The target is a TetR family transcriptional regulator C-terminal domain-containing protein from a Solirubrobacterales bacterium: MSTLLESSGSPGSPTGRETRGDARRKLLLQTTLRLIGEQGIAAVNHRSVAKAADVPLGSTTYWFGSRQEMLTEALREFVNAENATLEFRLDDVAGDELRTSQLVEAFTAHLVSQLGEERWRTVAQYTLMQEAIRDPELELICREWTEAWTGALIPLFGRLGTTDPELESRAFLALLDGLLINQLATPDPNASENFLRPALEAWFSRFDDPDPDRS

The starting design is a 72-residue minibinder: SDENLDKLIEVIIYLLFKKTIKLAKAIKKLKDDAGKGEATEKEVEKVEAYGRIVKQLLGALIIELKIKKARQ

Backbone model:
């Protein structure tokens, strides 16, 4: 039963098919992320992940040979999931005619959405990014992630007329990280008004709005 | 201020509406393709990603509405 592999009955499926083993592995990695975000990185081991996922301990030891491998693969799963959101999130800022005030509103909403009921996911993100400081495998994953998001933002900063859209994109991502980390560490229940929007307004004040006569 | 809070709430409502429609379309496509044995891992990833973003937006909206209520 548990040894069943990929079915051969669907030749019209051009992408990889997920096996039962792949689904179990993803469950364990998502459970690992949740434990990190809700209880901290010290809470993660094979026993705690198995208990939280409601699976036998053998499931975790089968898939991951070490706690470190489990953390590395959890970060990779997180980054894969976040990269799948790229086009969906950035669609809100893709228009050529957007004014800077509209960009401020869209990014404020983006930040607020990461600080709500799912903020454990944002906590897990920064916890694992901090581990990357001392771990070359985690560093490589963070580099790939940063490059993907920087590249996706380049068209925005190109439309804003900056002289170095790649640098502006990297700096903007650092701003967003700083705003999120600061709010997580020192919460203000009115952060959107007191902190997030004003910071984004200050950032985007450097750019001109599109000329309305060109539309 | 109340104007800035209302503006944020309106933006979140707009984004929630827009993203929920896209999520529903992604779900329908995955369902239809699964019925033909043609569902892909990328289609599942899209539904999961869109669902997470919609949930995040709804949670944010509820928080901002509670702030607005507290200010009345």
């Amino acid at each position: 039963m548990s040894t069943l592999l990929e079915s051969s009955g669907s030749p019209g499926s051009p992408t990889g098919r997920e096996t039962r083993g792949d689904a179990r592995r993803k469950l364990l990695l998502q459970t690992t992320l949740r434990l990190i975000g809700e209880q901290g990185i010290a809470a993660v081991n094979h026993r705690s992940v198995a208990k939280a996922a409601d699976v036998p301990l053998g499931s975790t030891t089968y898939w991951f040979g070490s706690r470190q491998e489990m953390l590395t693969e959890a970060l990779r799963e997180f980054v894969n999931a976040e990269n799948a959101t790229l086009e969906f999130r950035l669609d809100d800022v893709a228009g050529d005619e957007l004014r800077t005030s509209q960009l401020v509103e869209a990014f404020t909403a983006h930040l607020v959405s990461q600080l709500g009921e799912e903020r454990w996911r944002t906590v897990a993100q920064y916890t694992l990014m901090q581990e990357a400081i001392r771990d070359p495998e985690l560093e490589l994953i963070c580099r790939e992630w940063t490059e993907a998001w920087t590249g996706a933002l380049i068209p925005l900063f190109g439309r804003l007329g900056t002289t170095d859209p790649e640098l502006e994109s990297r700096a903007f991502l650092a701003l967003l990280d700083g705003l999120l980390i600061n709010q997580l560490a020192t919460p203000d229940p009115n952060a959107s008004e007191n902190f997030l929007r004003p910071a984004l307004e200050a950032w985007f004040s450097r750019f001109d709005d599109p000329d309305p006569d060109r539309s | 201020s109340d104007e800035n809070l209302d503006k944020l709430i309106e933006v979140i409502i707009y984004l929630l509406f827009k993203k929920t429609i896209k999520l529903a379309k992604a779900i329908k496509k995955l369902k239809d393709d699964a019925g033909k044995g043609e569902a892909t891992e990328k289609e599942v990833e899209k539904v999961e990603a869109y669902g997470r973003i919609v949930k995040q937006l709804l949670g944010a909206l509820i928080i901002e509405l509670k702030i607005k209520k507290a200010r009345q």

The site is largely helical. Binder helix 1 runs past target Glu105, Thr108 and Ala109 and presents lysines to the acidic Asp91 and Asp92. Helix 2 covers target Thr85, Phe88 and Arg89 and the stretch from Val112 to Arg121. Residues numbered above 72 always belong to the target. All structures and binding effects here are computed predictions, not experimental measurements.

## Design 1: positions 4 and 15

Changing asparagine 4 to isoleucine and leucine 15 to asparagine is predicted to hurt binding. Originally, binder Asn4 rests on target Arg197, with a backbone hydrogen bond, and Leu15 lies against Asp92. The variant cannot be placed reliably, and neither substitution can be blamed alone. The starting design remains the running best.

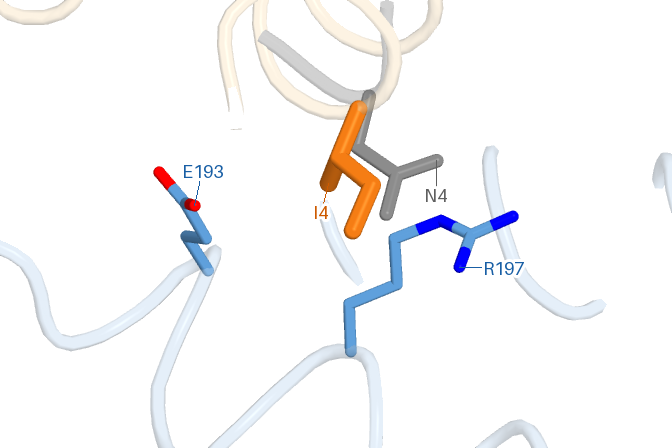
Asparagine 4 to isoleucine near target Glu193 and Arg197, with the old side chain gray, the new one orange and target residues blue. Dashes in these pictures mark polar contacts in a single prediction; the discussion ignores those that don't recur across predictions.

## Design 2: position 67

Substituting isoleucine 67 to methionine roughly matches the running best in predicted binding. Binder Ile67 only grazes target Pro189 and Asn190, whereas the longer methionine settles against Pro189. This added loop contact brings no evident benefit, and isoleucine stays.

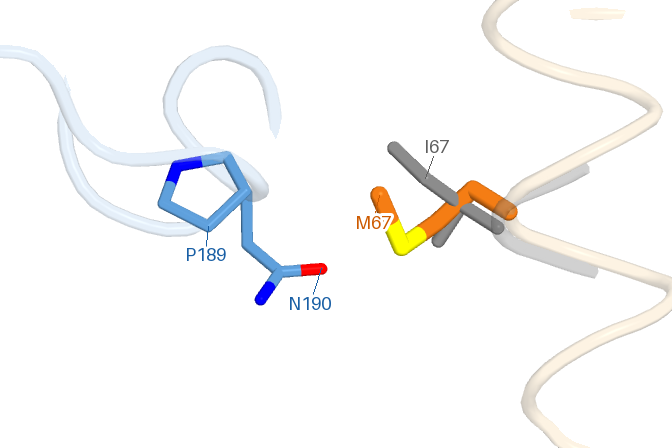
Isoleucine 67 to methionine beside target Pro189 and Asn190.

## Design 3: positions 39, 50 and 52

For alanine 39 to serine, tyrosine 50 to lysine and arginine 52 to glutamine, the predicted verdict is far worse. Binder Ala39 has no stable target contact, but Tyr50 lies on Phe88 and Arg52 forms a salt bridge with Glu82. Losing these interactions may explain why no dependable complex emerges. The set is dropped.

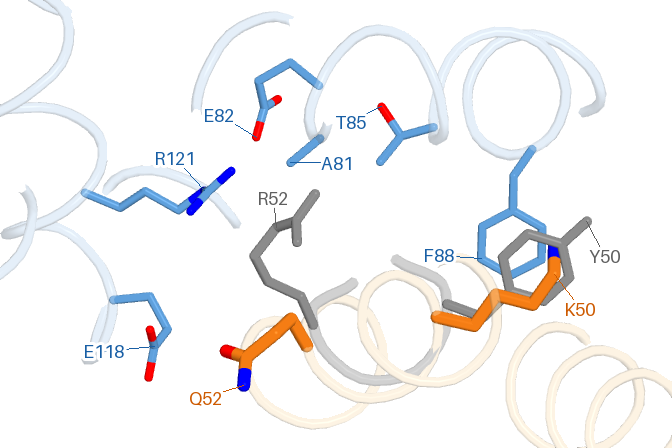
Arginine 52 to glutamine and tyrosine 50 to lysine, overlaid on the earlier pose near target Glu82, Phe88 and Arg121.

## Design 4: position 52

The binder is modified by arginine 52 to tryptophan, and its predicted affinity holds about steady. Arginine bonds to target Glu82 and the Ala81 backbone, but sits close to the like-charged Arg121. Tryptophan leans on Arg89 instead, and the binder shifts, gaining helix 1 contacts with Leu98, Glu105 and Ala106 while losing others with Phe88 and Arg197. The changes appear to cancel, and arginine stays.

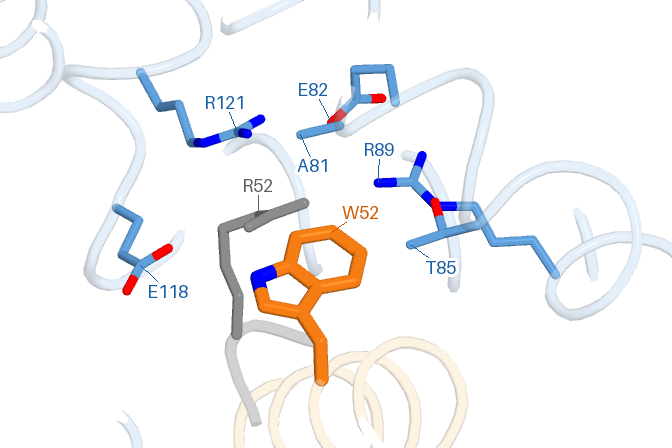
Arginine 52 to tryptophan among target Glu82, Arg89 and Arg121.

## Design 5: positions 7, 19 and 52

With lysine 7 to arginine, lysine 19 to glutamate and arginine 52 to asparagine, the modelled association deteriorates sharply. The variant has no reliable placement and is discarded. Binder Lys7 originally touches Glu105, while Lys19 grips Phe88 and pairs with Asp92. Glutamate there would plausibly repel the aspartate, although the other substitutions may also contribute.

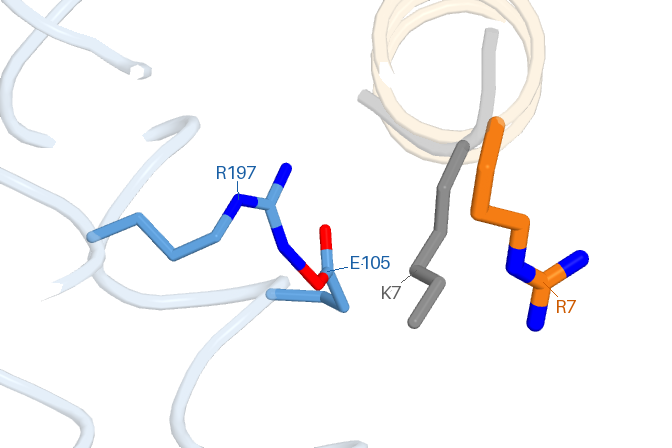
Lysine 7 to arginine, overlaid on the earlier pose near target Glu105 and Arg197.

## Design 6: positions 52, 53 and 60

The variant with arginine 52 to lysine, isoleucine 53 to alanine and alanine 60 to valine loses much of its predicted affinity. Alanine cannot fill the space binder Ile53 occupies against Thr85, Phe88 and Arg89, and valine may crowd Val112 and Ser113, where Ala60 fits. Without a trustworthy bound structure, both explanations are conjectures. None of the three is kept.

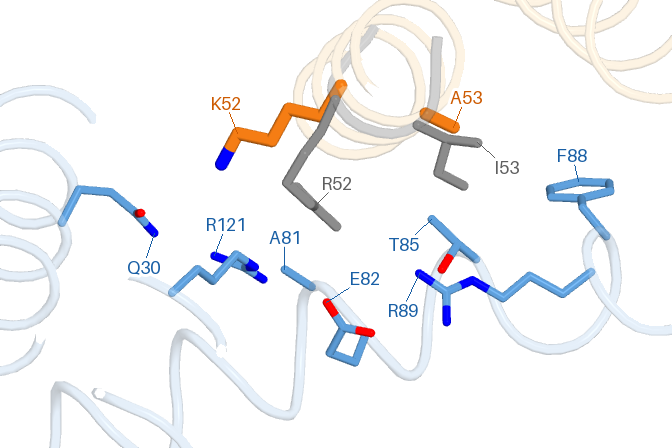
Arginine 52 to lysine and isoleucine 53 to alanine near target Glu82, Thr85, Phe88 and Arg89.

## Design 7: positions 4, 15 and 52

Changing asparagine 4 to serine, leucine 15 to phenylalanine and arginine 52 to leucine is predicted to help binding. Binder Ser4 keeps the backbone hydrogen bond to Arg197 and adds another. Phe15 reaches beyond Asp92 to Ala106 and Ala109, whose small side chains leave room for a ring. Leu52 gives up the bonds to Ala81 and Glu82 but lies against Arg121 without charge repulsion. Elsewhere, binder Ala49 meets Thr85 and Gln56 bonds to Gln114. Credit cannot be apportioned, and all three substitutions enter the new running best.

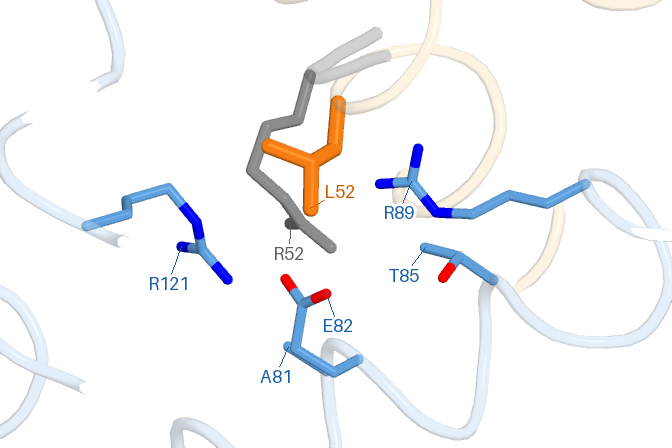
Arginine 52 to leucine among target Ala81, Glu82 and Arg121.

## Design 8: position 52

Substituting leucine 52 to isoleucine underperforms the running best in predicted binding. The side chain leaves target Arg121 and merely brushes Thr85 and Arg89, suggesting that branching nearer the backbone fits poorly. Binder Ile53 and Gln56 also lose packing, which new polar contacts with Asp91 and Asp92 apparently fail to offset. Leucine stays.

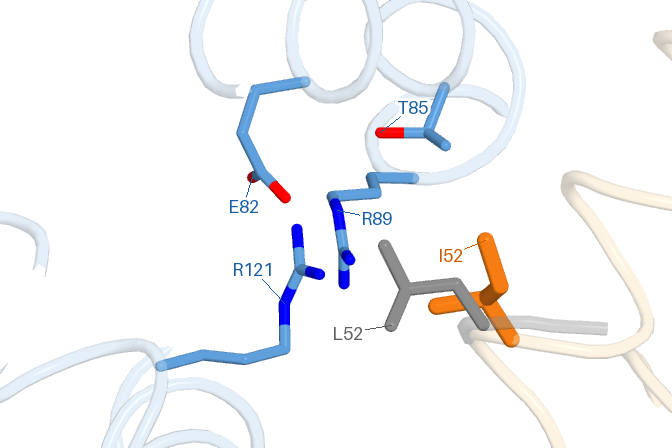
Leucine 52 to isoleucine near target Thr85, Arg89 and Arg121.

## Design 9: positions 8 and 49

For leucine 8 to phenylalanine and alanine 49 to valine, the computed result is far worse. Binder Leu8 nestles against Thr108 and Ala109, and Ala49 against Ala84, Thr85 and Phe88. Either larger replacement could push the helices off the target, but no credible arrangement is available to show this. Both are dropped.

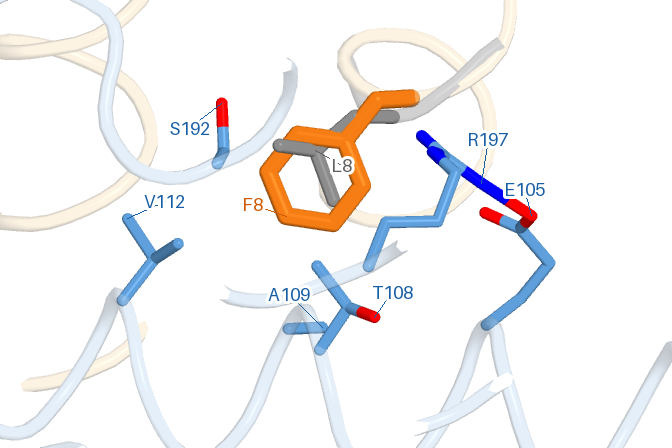
Leucine 8 to phenylalanine, overlaid on the earlier pose near target Thr108, Ala109 and Val112.

## Design 10: position 48

The binder is altered through glutamate 48 to glutamine, and its predicted affinity falls. Glutamate forms a salt bridge with target Lys26, whereas the similarly sized, neutral glutamine finds no lasting partner, so the charge probably matters. Some packing on Ala109 and Thr85 also disappears, although binder lysines gain salt bridges to Asp91 and Asp92. Glutamate is retained.

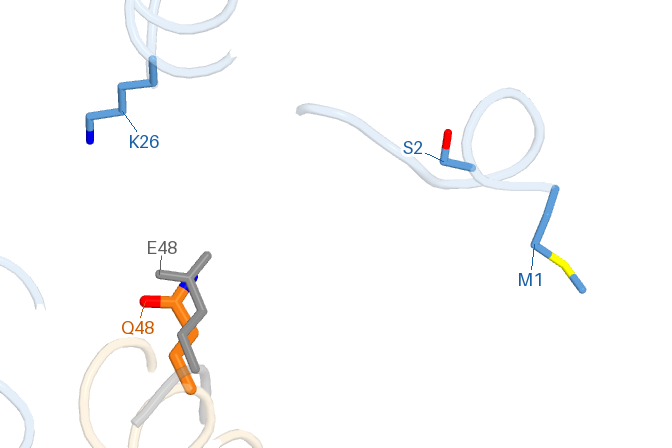
Glutamate 48 to glutamine near target Met1, Ser2 and Lys26.

## Design 11: position 50

With tyrosine 50 to leucine, the modelled association improves greatly. Both side chains rest on target Phe88, so the contacts do not explain the gain. A compact, wholly nonpolar residue may simply fit better beside that ring. Leu50 joins the running best.

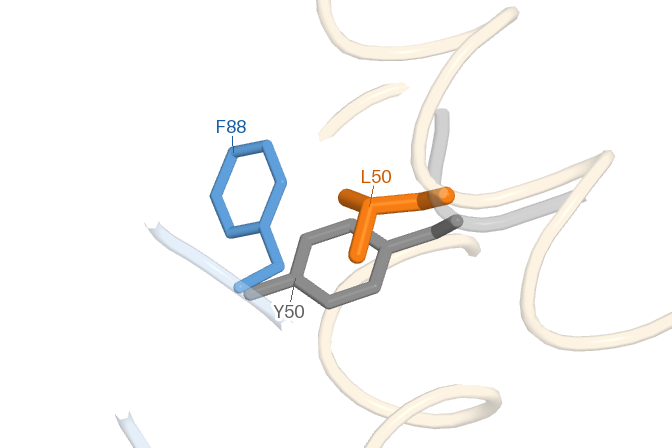
Tyrosine 50 to leucine beside target Phe88.

## Design 12: position 11

The valine 11 to leucine variant suffers a large loss of predicted affinity. Either residue touches target Glu105, but with leucine the binder shifts and its Ser4 loses its hydrogen bonds to Arg197. The extra bulk seems to displace helix 1, and valine stays.

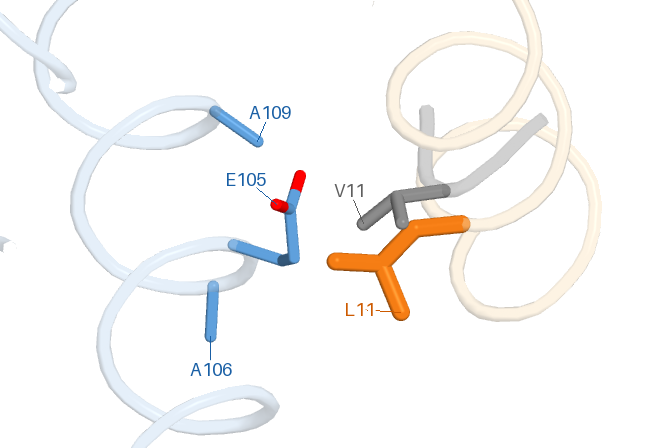
Valine 11 to leucine near target Glu105, Ala106 and Ala109.

## Design 13: positions 18, 40 and 55

Changing lysine 18 to glycine, threonine 40 to glutamate and lysine 55 to alanine is predicted to hurt binding severely. Binder Thr40 makes no persistent target contact, but Lys18 pairs with Asp92 and Lys55 with Glu118. Removing those charges, and perhaps loosening helix 1 with glycine, could explain why no clear binding mode remains. The set is discarded.

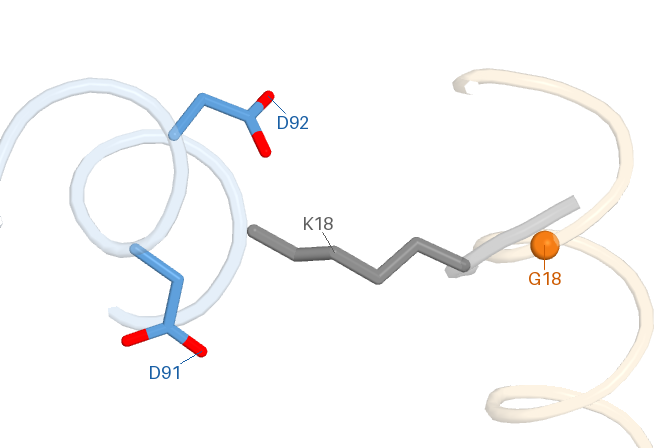
Lysine 18 to glycine, overlaid on the earlier pose near target Asp91 and Asp92.

## Design 14: positions 60 and 63

The pairing of alanine 60 to glycine with isoleucine 63 to methionine outperforms the running best in predicted binding. Binder Ile63 only skims Gly116, while the flexible Met63 spreads over Val112, Leu115 and Gly116. Gly60 loosens the contact alanine makes with Val112 and Ser113, perhaps letting the helix settle, and binder Ile12 now reaches Ala109. Their separate effects are unknown, and both substitutions are carried forward.

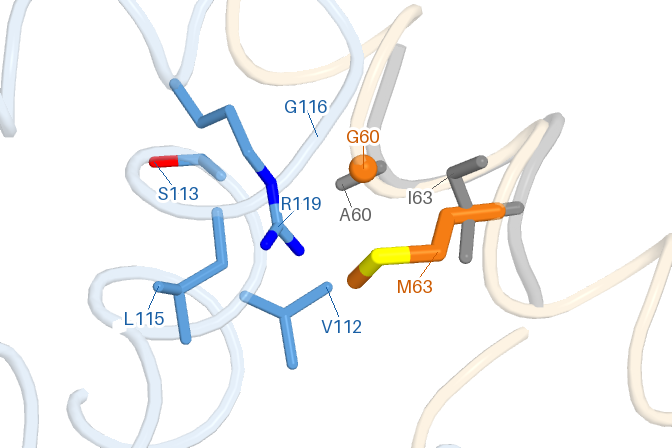
Isoleucine 63 to methionine and alanine 60 to glycine near target Val112, Ser113, Leu115 and Gly116.

## Design 15: position 62

For isoleucine 62 to lysine, the prediction is far worse. Binder Ile62 has no consistent target contact and the variant cannot be positioned with confidence, so contacts offer no explanation. Isoleucine may support the binder's own fold, and it is retained.

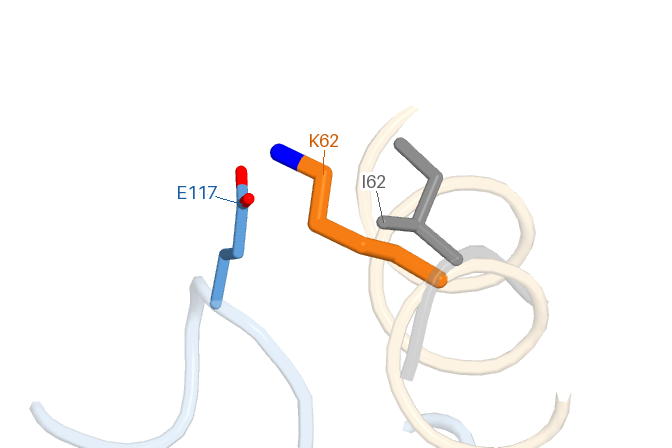
Isoleucine 62 to lysine, overlaid on the earlier pose near target Glu117.

## Design 16: position 57

The binder is modified by leucine 57 to tyrosine, and its expected affinity is essentially unchanged. Leucine scarcely reaches target Ser113, whereas tyrosine lies against both Ala109 and Ser113. The cost of accommodating a larger, partly polar group may cancel the added contact. Leucine stays.

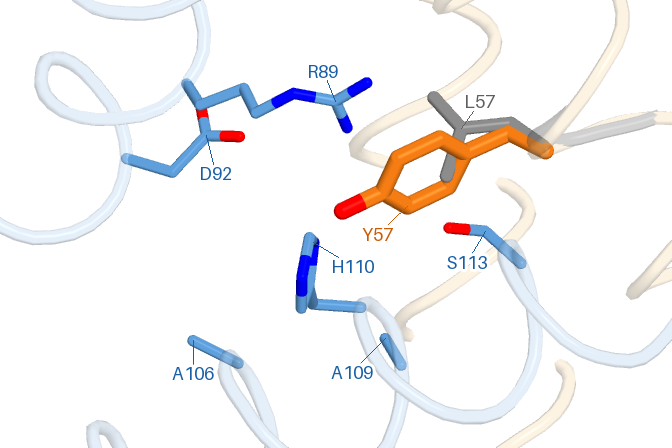
Leucine 57 to tyrosine near target Ala109, His110 and Ser113.

## The final design and its interface

Design 14 is the best overall, with a confidently modelled interface and far better predicted binding than the start: SDESLDKLIEVIIYFLFKKTIKLAKAIKKLKDDAGKGEATEKEVEKVEALGLIVKQLLGGLIMELKIKKARQ

It carries the binder substitutions that give Ser4, Phe15, Leu50, Leu52, Gly60 and Met63.

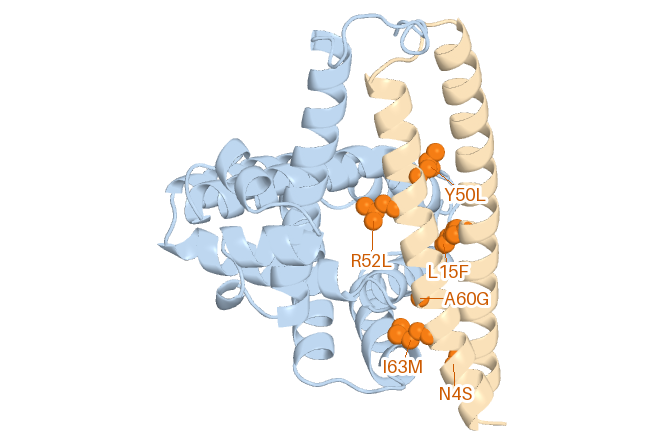
The final complex, with the target pale blue, the binder pale orange and side chains that differ from the start as orange spheres.

The predictions favor closely fitted nonpolar side chains on both binder helices. On helix 1, Leu8, Val11, Ile12 and Phe15 cover the target from Glu105 to Ala109. On helix 2, Ala49, Leu50 and Ile53 cover the surface around Thr85 and Phe88, Leu52 meets Arg121, and Met63, with glycine at position 60, lies across Val112 and Leu115. Single substitutions give the firmest preferences: leucine over tyrosine at 50, leucine over isoleucine at 52, and valine over leucine at 11.

Around this core, the predictions favor complementary charges, with binder Glu48 facing target Lys26, binder Lys19, Lys22 and Lys55 facing Asp92, Asp91 and Glu118, and binder Arg71 facing Glu193. Binder Ser4 and Gln56 supply hydrogen bonds. The predictions disfavor neutralizing position 48 or placing lysine at 62. Less certainly, because those substitutions come in groups, they also disfavor enlarging positions 8 and 49, shrinking 53, and removing or reversing the interface lysine charges. Extra contact alone, as at 57 and 67, brings no predicted gain.